The target is a glutamine amidotransferase type-2 domain-containing protein from Carboxydothermus, or possibly a single domain of it. Its site combines strand residues, a short loop and one face of the helix that follows.

Target sequence: MWIGHNGEMFNMDNVAKISSDIDEYHENFIASVYFITTAGEEIVFARRAFQNEYHAKRYIANVLEIVKSFLKASDLEIEIIKEAV

Starting antibody Fv: VH: EVQLVQSGAEVKKPGASVKVSCKASGYTFTDFMYHWVRQAPGQGLEWIGGIQADDGKTKYRQKFQGRVTMTADTSTSTVYMELSSLRSEDTAVYYCARPDYDEDEPYDTWGLGVWGQGTLVTVSS VL: DVQVTQSPSSLSASVGDRVTITCRSSQSVTKDNGQKFLSWYLHKPGKAPQLLIYEASNRASGVPDRFSGSGSGTDFTLTISSLQPEDFATYYCMQSLEMPYTFGQGTKVEIK

Folding the sequences together gives this model.
Amino acid sequence: MWIGHNGEMFNMDNVAKISSDIDEYHENFIASVYFITTAGEEIVFARRAFQNEYHAKRYIANVLEIVKSFLKASDLEIEIIKEAV
Amino acid sequence: EVQLVQSGAEVKKPGASVKVSCKASGYTFTDFMYHWVRQAPGQGLEWIGGIQADDGKTKYRQKFQGRVTMTADTSTSTVYMELSSLRSEDTAVYYCARPDYDEDEPYDTWGLGVWGQGTLVTVSS
Amino acid sequence: DVQVTQSPSSLSASVGDRVTITCRSSQSVTKDNGQKFLSWYLHKPGKAPQLLIYEASNRASGVPDRFSGSGSGTDFTLTISSLQPEDFATYYCMQSLEMPYTFGQGTKVEIK
């Protein structure tokens, strides 16, 4: 199954896990959503800089809702990890 | 409605200080960084500094370091900029602003989309 | 610090003209994720600045279609496709990649 985001298409057939994080970098909050394949490869699905951690969290939640909607996924594992500086 | 309302015009003598207020309404005050921008007569726009409303963390343009203090009061949803040791070249209109926010995506736009009406500060003998 | 330079400093144009203003930064204001930390503002005497374009090419809410932005890296352009009488103003670009945020020196657009 293929899903589209921001003009890119992603093959979901071998995705084992969907993860997210927020990294603080140069006074910015970098929100990322990425796929981990069954072979352990990380594929960036979405990444954006935010001025505010709350806005970064809202973005991640929205992206994960979009992915869940495409996959009709009641059994997706979703993990949000905030990494300390 | 989303708005920023600033305090009124000020006339000061050289060497004095001025404190301009900027009251936010119509949204969650602590979700934003607030920026101060000025325009002296016949000049362009100049960024002074900013303050993150939730933790009070500040960043100032180097030329103002040591003369400017920005504060935020969450109980009144108000940010302040104080500029000390005023000189005639500090005569300007001072604006507060915050980033525009696209709620539909959602994204921070990284552009200053919400502005106060401006506060004229005149420094004269 | 990132410096930003606009050109021209001023221009005169007639209603209906296509107007182009350029902005050049001293270093790239585009991140690896494609975000472009360049915005455009309109400023009229006695009024607060108005955001026109954010992230180089996105129109802010309520901004007419005649305003468009383009560019990447260090070179950016604001275009007014058909100048209107209300477009008499000074225009500024601003970089927000890193603090201190910096504005261009401005471009005054005068209607003939």
């Amino acid at each position: 199954m293929w899903i589209g985001h921001n003009g890119e298409m992603f093959n979901m057939d071998n995705v084992a896990k969907i993860s997210s994080d927020i990294d603080e970098y140069h006074e910015n909050f970098i929100a990322s959503v990425y796929f981990i394949t069954t072979a352990g490869e990380e594929i960036v699905f979405a990444r954006r800089a935010f001025q505010n951690e709350y806005h970064a969290k809202r973005y991640i939640a929205n992206v994960l809702e979009i992915v869940k909607s495409f996959l009709k996924a009641s059994d997706l594992e979703i993990e949000i990890i905030k990494e300390a500086v | 409605e989303v708005q920023l309302v600033q305090s009124g015009a000020e006339v000061k003598k050289p060497g004095a200080s001025v404190k301009v207020s900027c009251k936010a309404s119509g949204y969650t005050f602590t979700d934003f960084m607030y920026h101060w921008v000025r325009q002296a007569p016949g000049q362009g726009l100049e960024w002074i500094g900013g303050i993150q409303a939730d933790d009070g963390k500040t960043k100032y343009r180097q030329k103002f370091q040591g003369r400017v203090t920005m504060t935020a009061d969450t109980s009144t949803s108000t940010v302040y900029m104080e500029l000390s040791s005023l000189r005639s070249e500090d005569t300007a209109v001072y604006y507060c602003a915050r980033p525009d926010y696209d709620e539909d995506e959602p994204y921070d736009t990284w552009g200053l989309g919400v502005w106060g009406q401006g506060t004229l500060v005149t420094v004269s003998s | 610090d990132v410096q930003v330079t606009q050109s021209p400093s001023s221009l005169s144009a007639s209603v209906g003209d296509r107007v182009t203003i350029t902005c050049r930064s001293s270093q790239s204001v585009t991140k690896d994720n494609g975000q472009k930390f360049l915005s455009w503002y309109l400023h009229k005497p006695g009024k607060a600045p108005q955001l026109l374009i954010y992230e180089a090419s996105n129109r802010a809410s309520g901004v007419p279609d005649r305003f468009s932005g383009s560019g990447s890296g260090t070179d950016f352009t604001l275009t007014i496709s058909s100048l209107q009488p209300e477009d008499f103003a000074t225009y500024y670009c601003m970089q927000s990649l890193e603090m201190p945020y910096t504005f261009g020196q401005g471009t005054k657009v005068e209607i003939k």

On the target, the strand segment Arg48 to Phe50 leads through Gln51 and Asn52 into a helix presenting His55, Arg58, Tyr59 and Asn62. The antibody's CDR-H3 spans strand and helix, while CDR-L1 meets the strand. Numbering is sequential along each chain and follows no antibody scheme. All structures and outcomes here come from computation, and none has been measured.

Step 1 makes the heavy-chain change Tyr107Gln, and the variant is predicted to bind about as well as the parent, meaning the best design so far. Tyrosine rests against target Arg48 and Tyr59. Glutamine keeps the Arg48 contact and adds a hydrogen bond there, but leaves Tyr59. The trade appears even, and the parent stays.

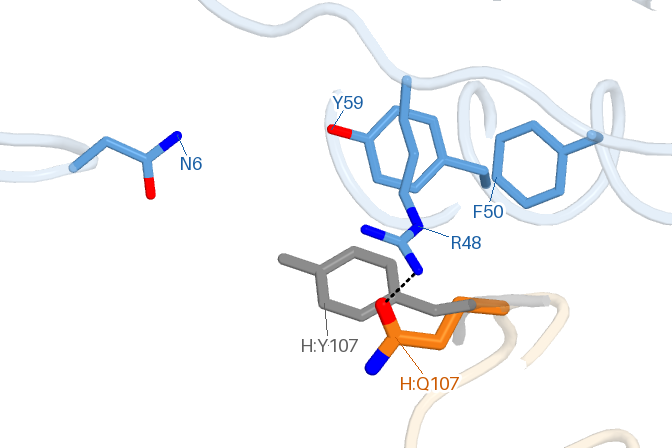
Heavy-chain Tyr107Gln near target Arg48, Phe50 and Tyr59, with the old side chain gray, the new one orange and target residues blue. In every panel, a dashed line is a polar contact in that particular model; the text goes by what most predictions agree on, which may be fewer bonds.

In step 2, heavy-chain Trp110His lowers predicted binding. Tryptophan covers target Asn28, Ala49, Phe50 and Gln51 and hydrogen-bonds to the Ala49 backbone. The variant cannot be placed reliably on the target, but a smaller, more polar ring probably covers this patch poorly. Tryptophan is retained.

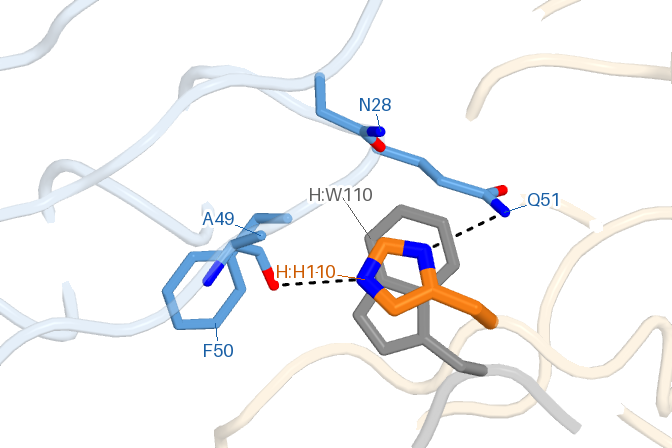
Heavy-chain Trp110His beside target Asn28, Ala49, Phe50 and Gln51.

When step 3 introduces heavy-chain Gln52Asn and Tyr101Gln together, modelled binding weakens. In the parent, heavy-chain Gln52 only grazes target Gln51 and Asn52, whereas Tyr101 lies against target His55 and Arg58 and hydrogen-bonds to the arginine. Losing the ring is a plausible cause, but the variant has no dependable pose and neither change is tested alone. Both are dropped.

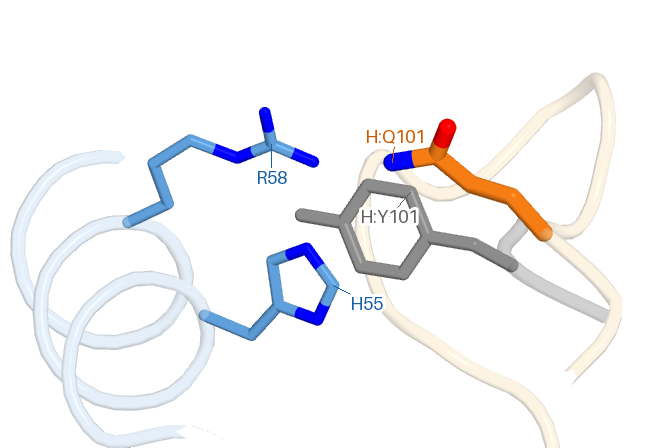
Heavy-chain Tyr101Gln beside target His55 and Arg58.

The step 4 variant carries light-chain Glu55Tyr and is predicted to underperform the parent. Glutamate forms a salt bridge with target Arg48, which a neutral tyrosine cannot replace. The new binding geometry is uncertain, so the missing charge is only the likely explanation. Glutamate stays.

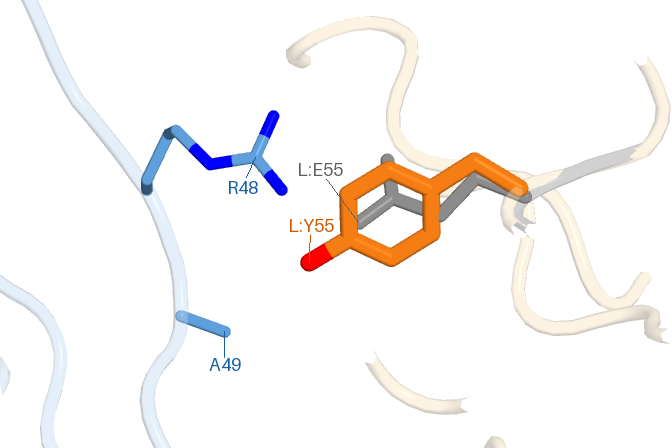
Light-chain Glu55Tyr, overlaid on the parent's pose, near target Arg48 and Ala49.

The light-chain Gln35Glu change of step 5 compromises predicted affinity. Glutamine touches target Arg48 and Ala49 and hydrogen-bonds to the Ala49 backbone. No trustworthy pose emerges for glutamate. It has nearly the same shape but lacks the amide donor, which may be what that backbone needs. The change is set aside.

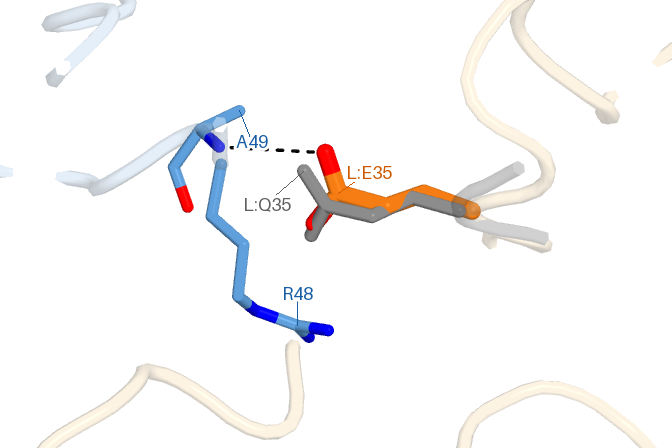
Light-chain Gln35Glu beside target Arg48 and Ala49.

Step 6, heavy-chain Pro106Tyr, makes no real difference to modelled complex formation. Proline sits against target Arg58, Tyr59 and Asn62. Tyrosine keeps the Arg58 and Asn62 contacts, while neighboring heavy-chain Glu105 loses its backbone hydrogen bond to Asn62. The larger ring reaches nothing new, and proline stays.

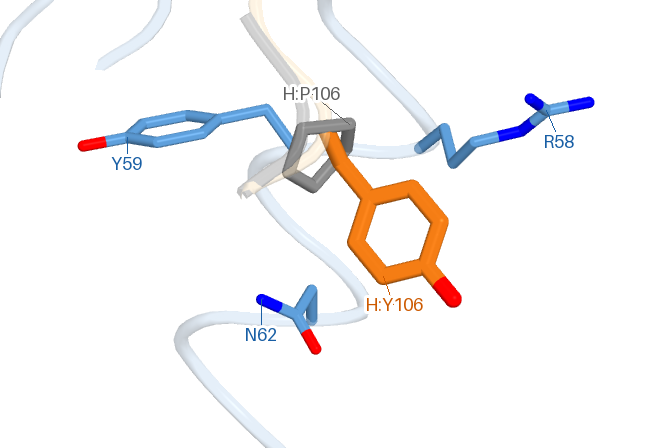
Heavy-chain Pro106Tyr beside target Arg58, Tyr59 and Asn62.

Once heavy-chain Tyr107Ile is made in step 7, the antibody is predicted to bind far more tightly. Both side chains lean on target Arg48 and Tyr59, so the contacts alone do not explain the gain. A compact, branched hydrophobe may fit between them better than a long aromatic or a polar glutamine. This variant becomes the parent.

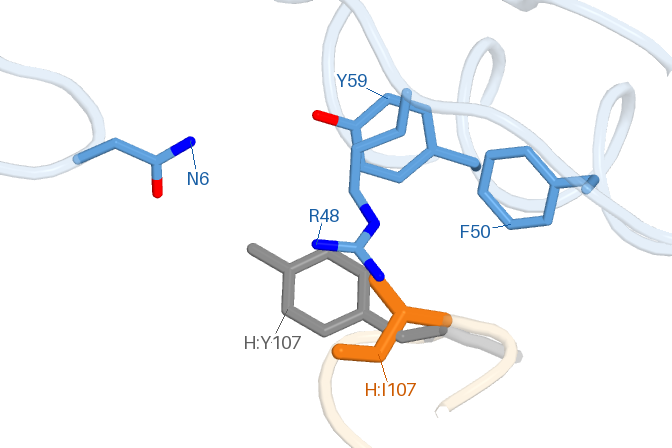
Heavy-chain Tyr107Ile among target Asn6, Arg48, Phe50 and Tyr59.

In step 8, heavy-chain Asp108Glu keeps predicted binding steady. Aspartate already hydrogen-bonds to target His55 and the Gln51 backbone. The longer glutamate also presses on Gln51 and reaches the target Asn52 backbone. Other heavy-chain residues gain hydrogen bonds to this loop, while heavy-chain Pro99 loses touch with it. With no net benefit, aspartate stays.

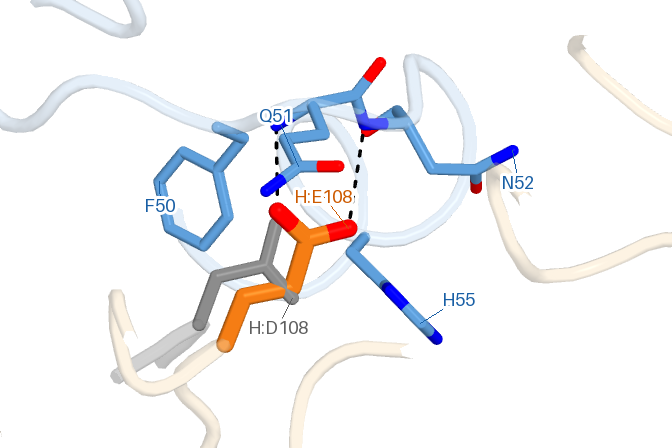
Heavy-chain Asp108Glu beside target Phe50, Gln51, Asn52 and His55.

When step 9 brings heavy-chain Pro99Ile and Thr109Leu into the parent, computed binding improves. Isoleucine meets target Gln51 as proline does, and neither residue at 109 holds a lasting target contact. Heavy-chain Met33 and His35 now also engage Gln51, although heavy-chain Asp108 loses its packing against target His55. The pair may reshape CDR-H3, but neither change can be credited alone. Both are carried forward.

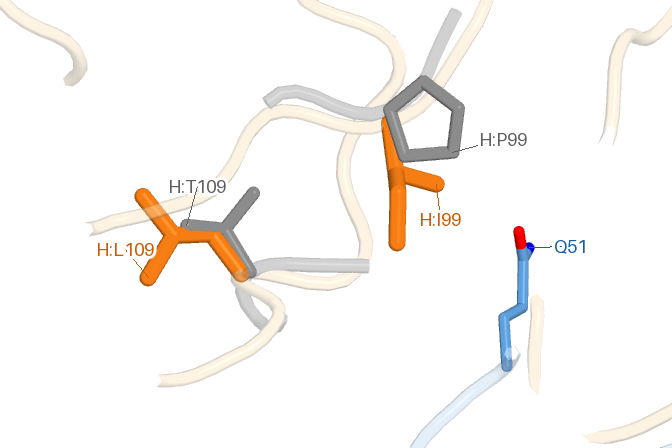
Heavy-chain Pro99Ile and Thr109Leu, shown with target Gln51.

The step 10 variant, with heavy-chain Asp108Ser, falls far short of the parent in predicted binding. Aspartate contacts target Arg48, Phe50, Gln51 and His55, linking strand, loop and helix. Serine keeps no stable contact, presumably because it is too short and lacks the carboxylate. It is rejected.

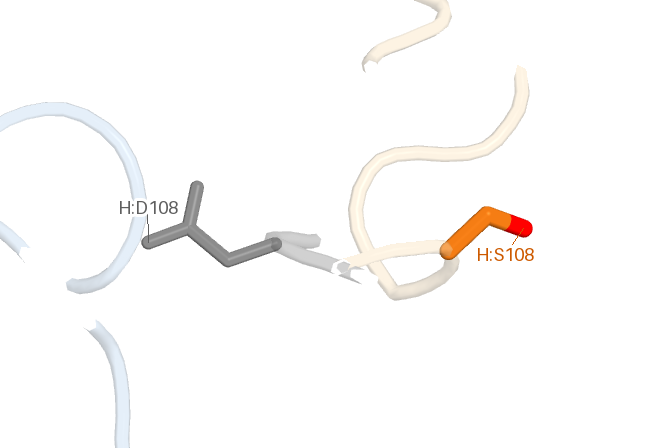
Heavy-chain Asp108Ser, with the parent overlaid on the variant's pose and no target residue near enough to draw.

In step 11, light-chain Gln35Tyr reduces expected affinity. Tyrosine makes packing contacts and hydrogen bonds with target Arg47 and Arg48, but gives up Ala49 and its backbone hydrogen bond. Together with the glutamate result, this suggests that the Ala49 bond is hard to replace. Glutamine stays.

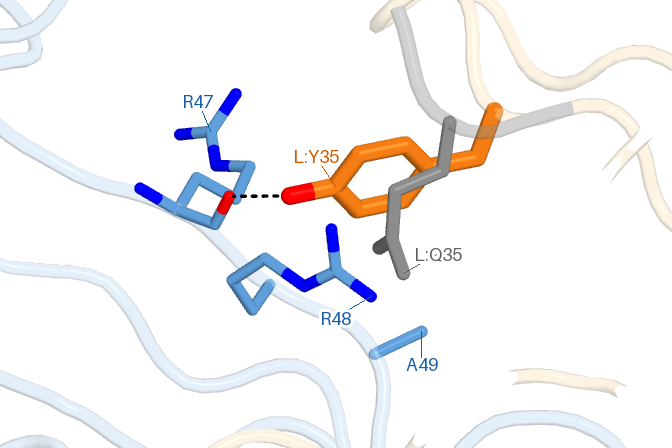
Light-chain Gln35Tyr beside target Arg47, Arg48 and Ala49.

Step 12, heavy-chain Trp110Phe, has little consequence for predicted complex formation. Phenylalanine loses the hydrogen bond to the target Ala49 backbone but still covers Asn28, Ala49, Phe50 and Gln51. Set against histidine, it suggests that nonpolar ring surface matters more here than the bond. The parent keeps tryptophan.

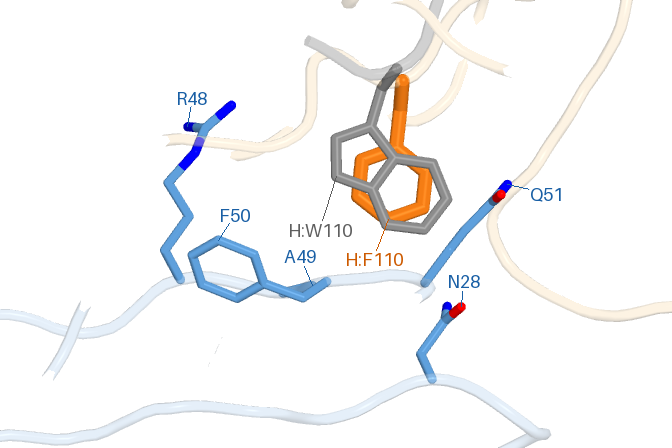
Heavy-chain Trp110Phe beside target Asn28 and Arg48 to Gln51.

With heavy-chain Phe32Trp in place in step 13, the antibody is expected to bind much as before. Either ring rests on target His55. The larger one finds no further partner, and heavy-chain Asp31 loses its backbone hydrogen bond to target Asn52. Phenylalanine stays.

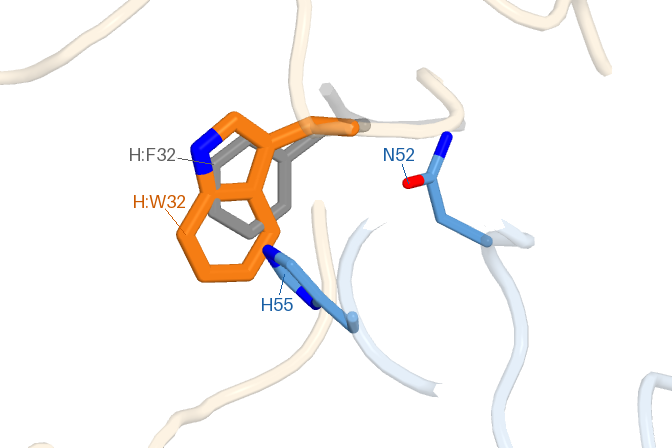
Heavy-chain Phe32Trp beside target Asn52 and His55.

In step 14, the heavy-chain reversion Ile107Tyr lowers modelled binding. In this parent, isoleucine touches target Phe50 as well as Arg48 and Tyr59, whereas tyrosine misses Phe50. That supports the idea that the branched side chain seats better between strand and helix, and isoleucine is kept.

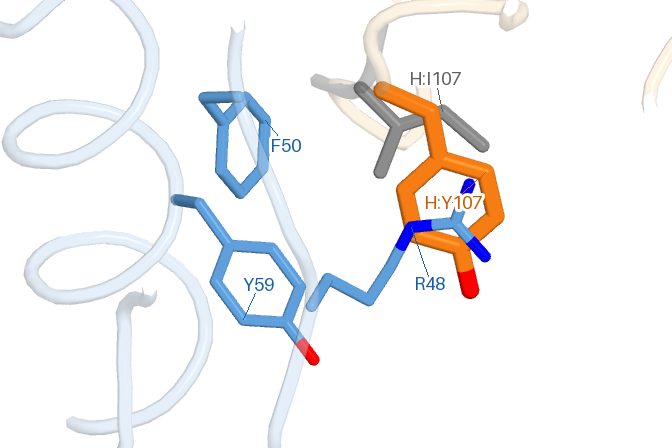
Heavy-chain Ile107Tyr among target Arg48, Phe50 and Tyr59.

When step 15 introduces heavy-chain Asp108Glu into the current parent, predicted binding improves. Glutamate preserves aspartate's contacts, adds packing against target Gln51 and His55, and hydrogen-bonds to the target Asn52 backbone. The same change is neutral in step 8, and the two parents differ only at heavy-chain 99 and 109. That pair may position the loop so that the extra reach pays off. Glutamate is carried forward.

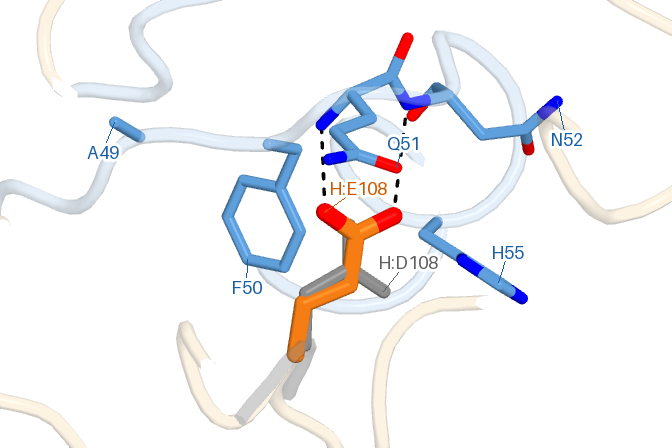
Heavy-chain Asp108Glu beside target Ala49 to Asn52 and His55.

The step 16 variant combines heavy-chain Lys57His with light-chain Gln35Asp and is predicted to bind far more weakly than the parent. The lysine forms a salt bridge with target Glu24, and the glutamine bonds to the target Ala49 backbone. Both interactions are probably lost, but with paired changes and no reliable pose, the cost cannot be divided. Neither is kept.

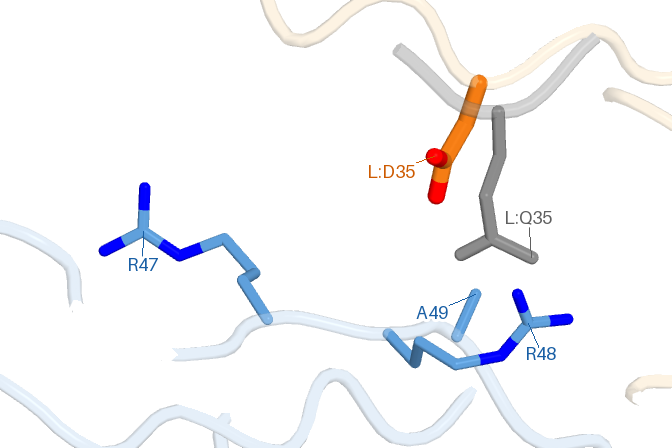
Light-chain Gln35Asp, overlaid on the parent's pose, near target Arg47, Arg48 and Ala49.

Step 17, heavy-chain Pro106Asp, brings a loss in computed binding. Proline lies against target Arg58 and Asn62, and aspartate forms a salt bridge with the first and a hydrogen bond with the second. However, heavy-chain Tyr101 and Glu103 lose their own hydrogen bond and salt bridge to Arg58. The new acid seems to compete for an arginine that is already well served, and proline stays.

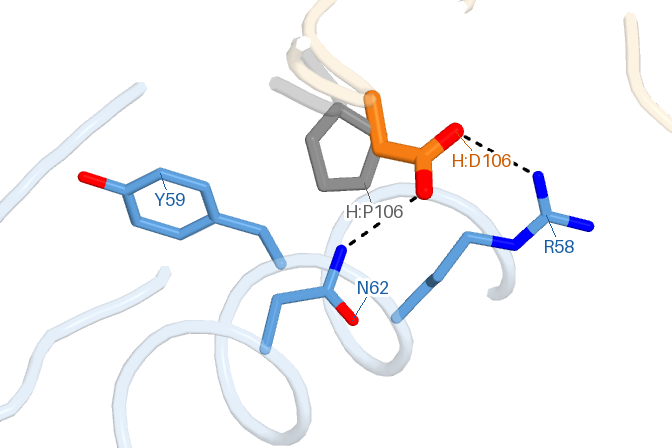
Heavy-chain Pro106Asp beside target Arg58, Tyr59 and Asn62.

The best design in the series is the step 15 variant, predicted to bind far better than the start. It carries heavy-chain Pro99Ile, Tyr107Ile, Asp108Glu and Thr109Leu, with the light chain unchanged.

Final sequence: VH: EVQLVQSGAEVKKPGASVKVSCKASGYTFTDFMYHWVRQAPGQGLEWIGGIQADDGKTKYRQKFQGRVTMTADTSTSTVYMELSSLRSEDTAVYYCARIDYDEDEPIELWGLGVWGQGTLVTVSS VL: DVQVTQSPSSLSASVGDRVTITCRSSQSVTKDNGQKFLSWYLHKPGKAPQLLIYEASNRASGVPDRFSGSGSGTDFTLTISSLQPEDFATYYCMQSLEMPYTFGQGTKVEIK

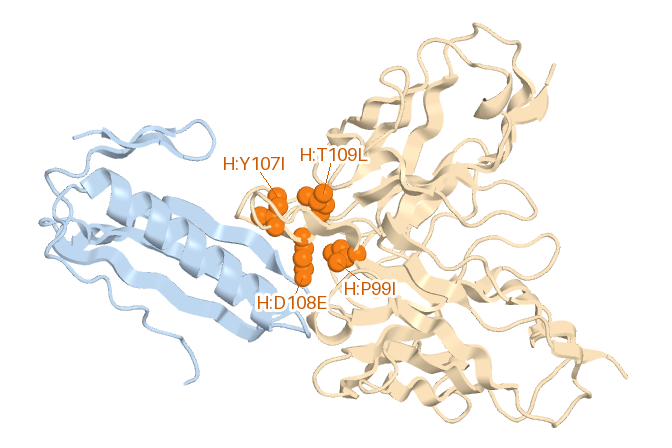
The whole final complex, with the target pale blue, the antibody pale orange and side chains that differ from the start as orange spheres.

For this target, the predictions favor an interface centered on CDR-H3. Heavy-chain 107 does best with the compact hydrophobe isoleucine against target Arg48 and Tyr59. Heavy-chain 108 calls for an acid that reaches the target's Gln51 backbone and His55, with glutamate preferred once heavy-chain Ile99 and Leu109 are present. Heavy-chain 110 suits a hydrophobic aromatic, either tryptophan or phenylalanine.

Around this core, the predictions favor light-chain Gln35 for the target Ala49 backbone and light-chain Glu55 for the charge of target Arg48. Heavy-chain Tyr101 and Lys57 are sensible to keep, though the evidence for each comes only from paired changes. Larger rings at heavy-chain 32 and 106 offer no predicted gain. The changes to avoid are serine at heavy-chain 108, histidine at heavy-chain 110, an acid or tyrosine at light-chain 35, tyrosine at light-chain 55, and aspartate at heavy-chain 106, where a new salt bridge appears to displace existing bonds.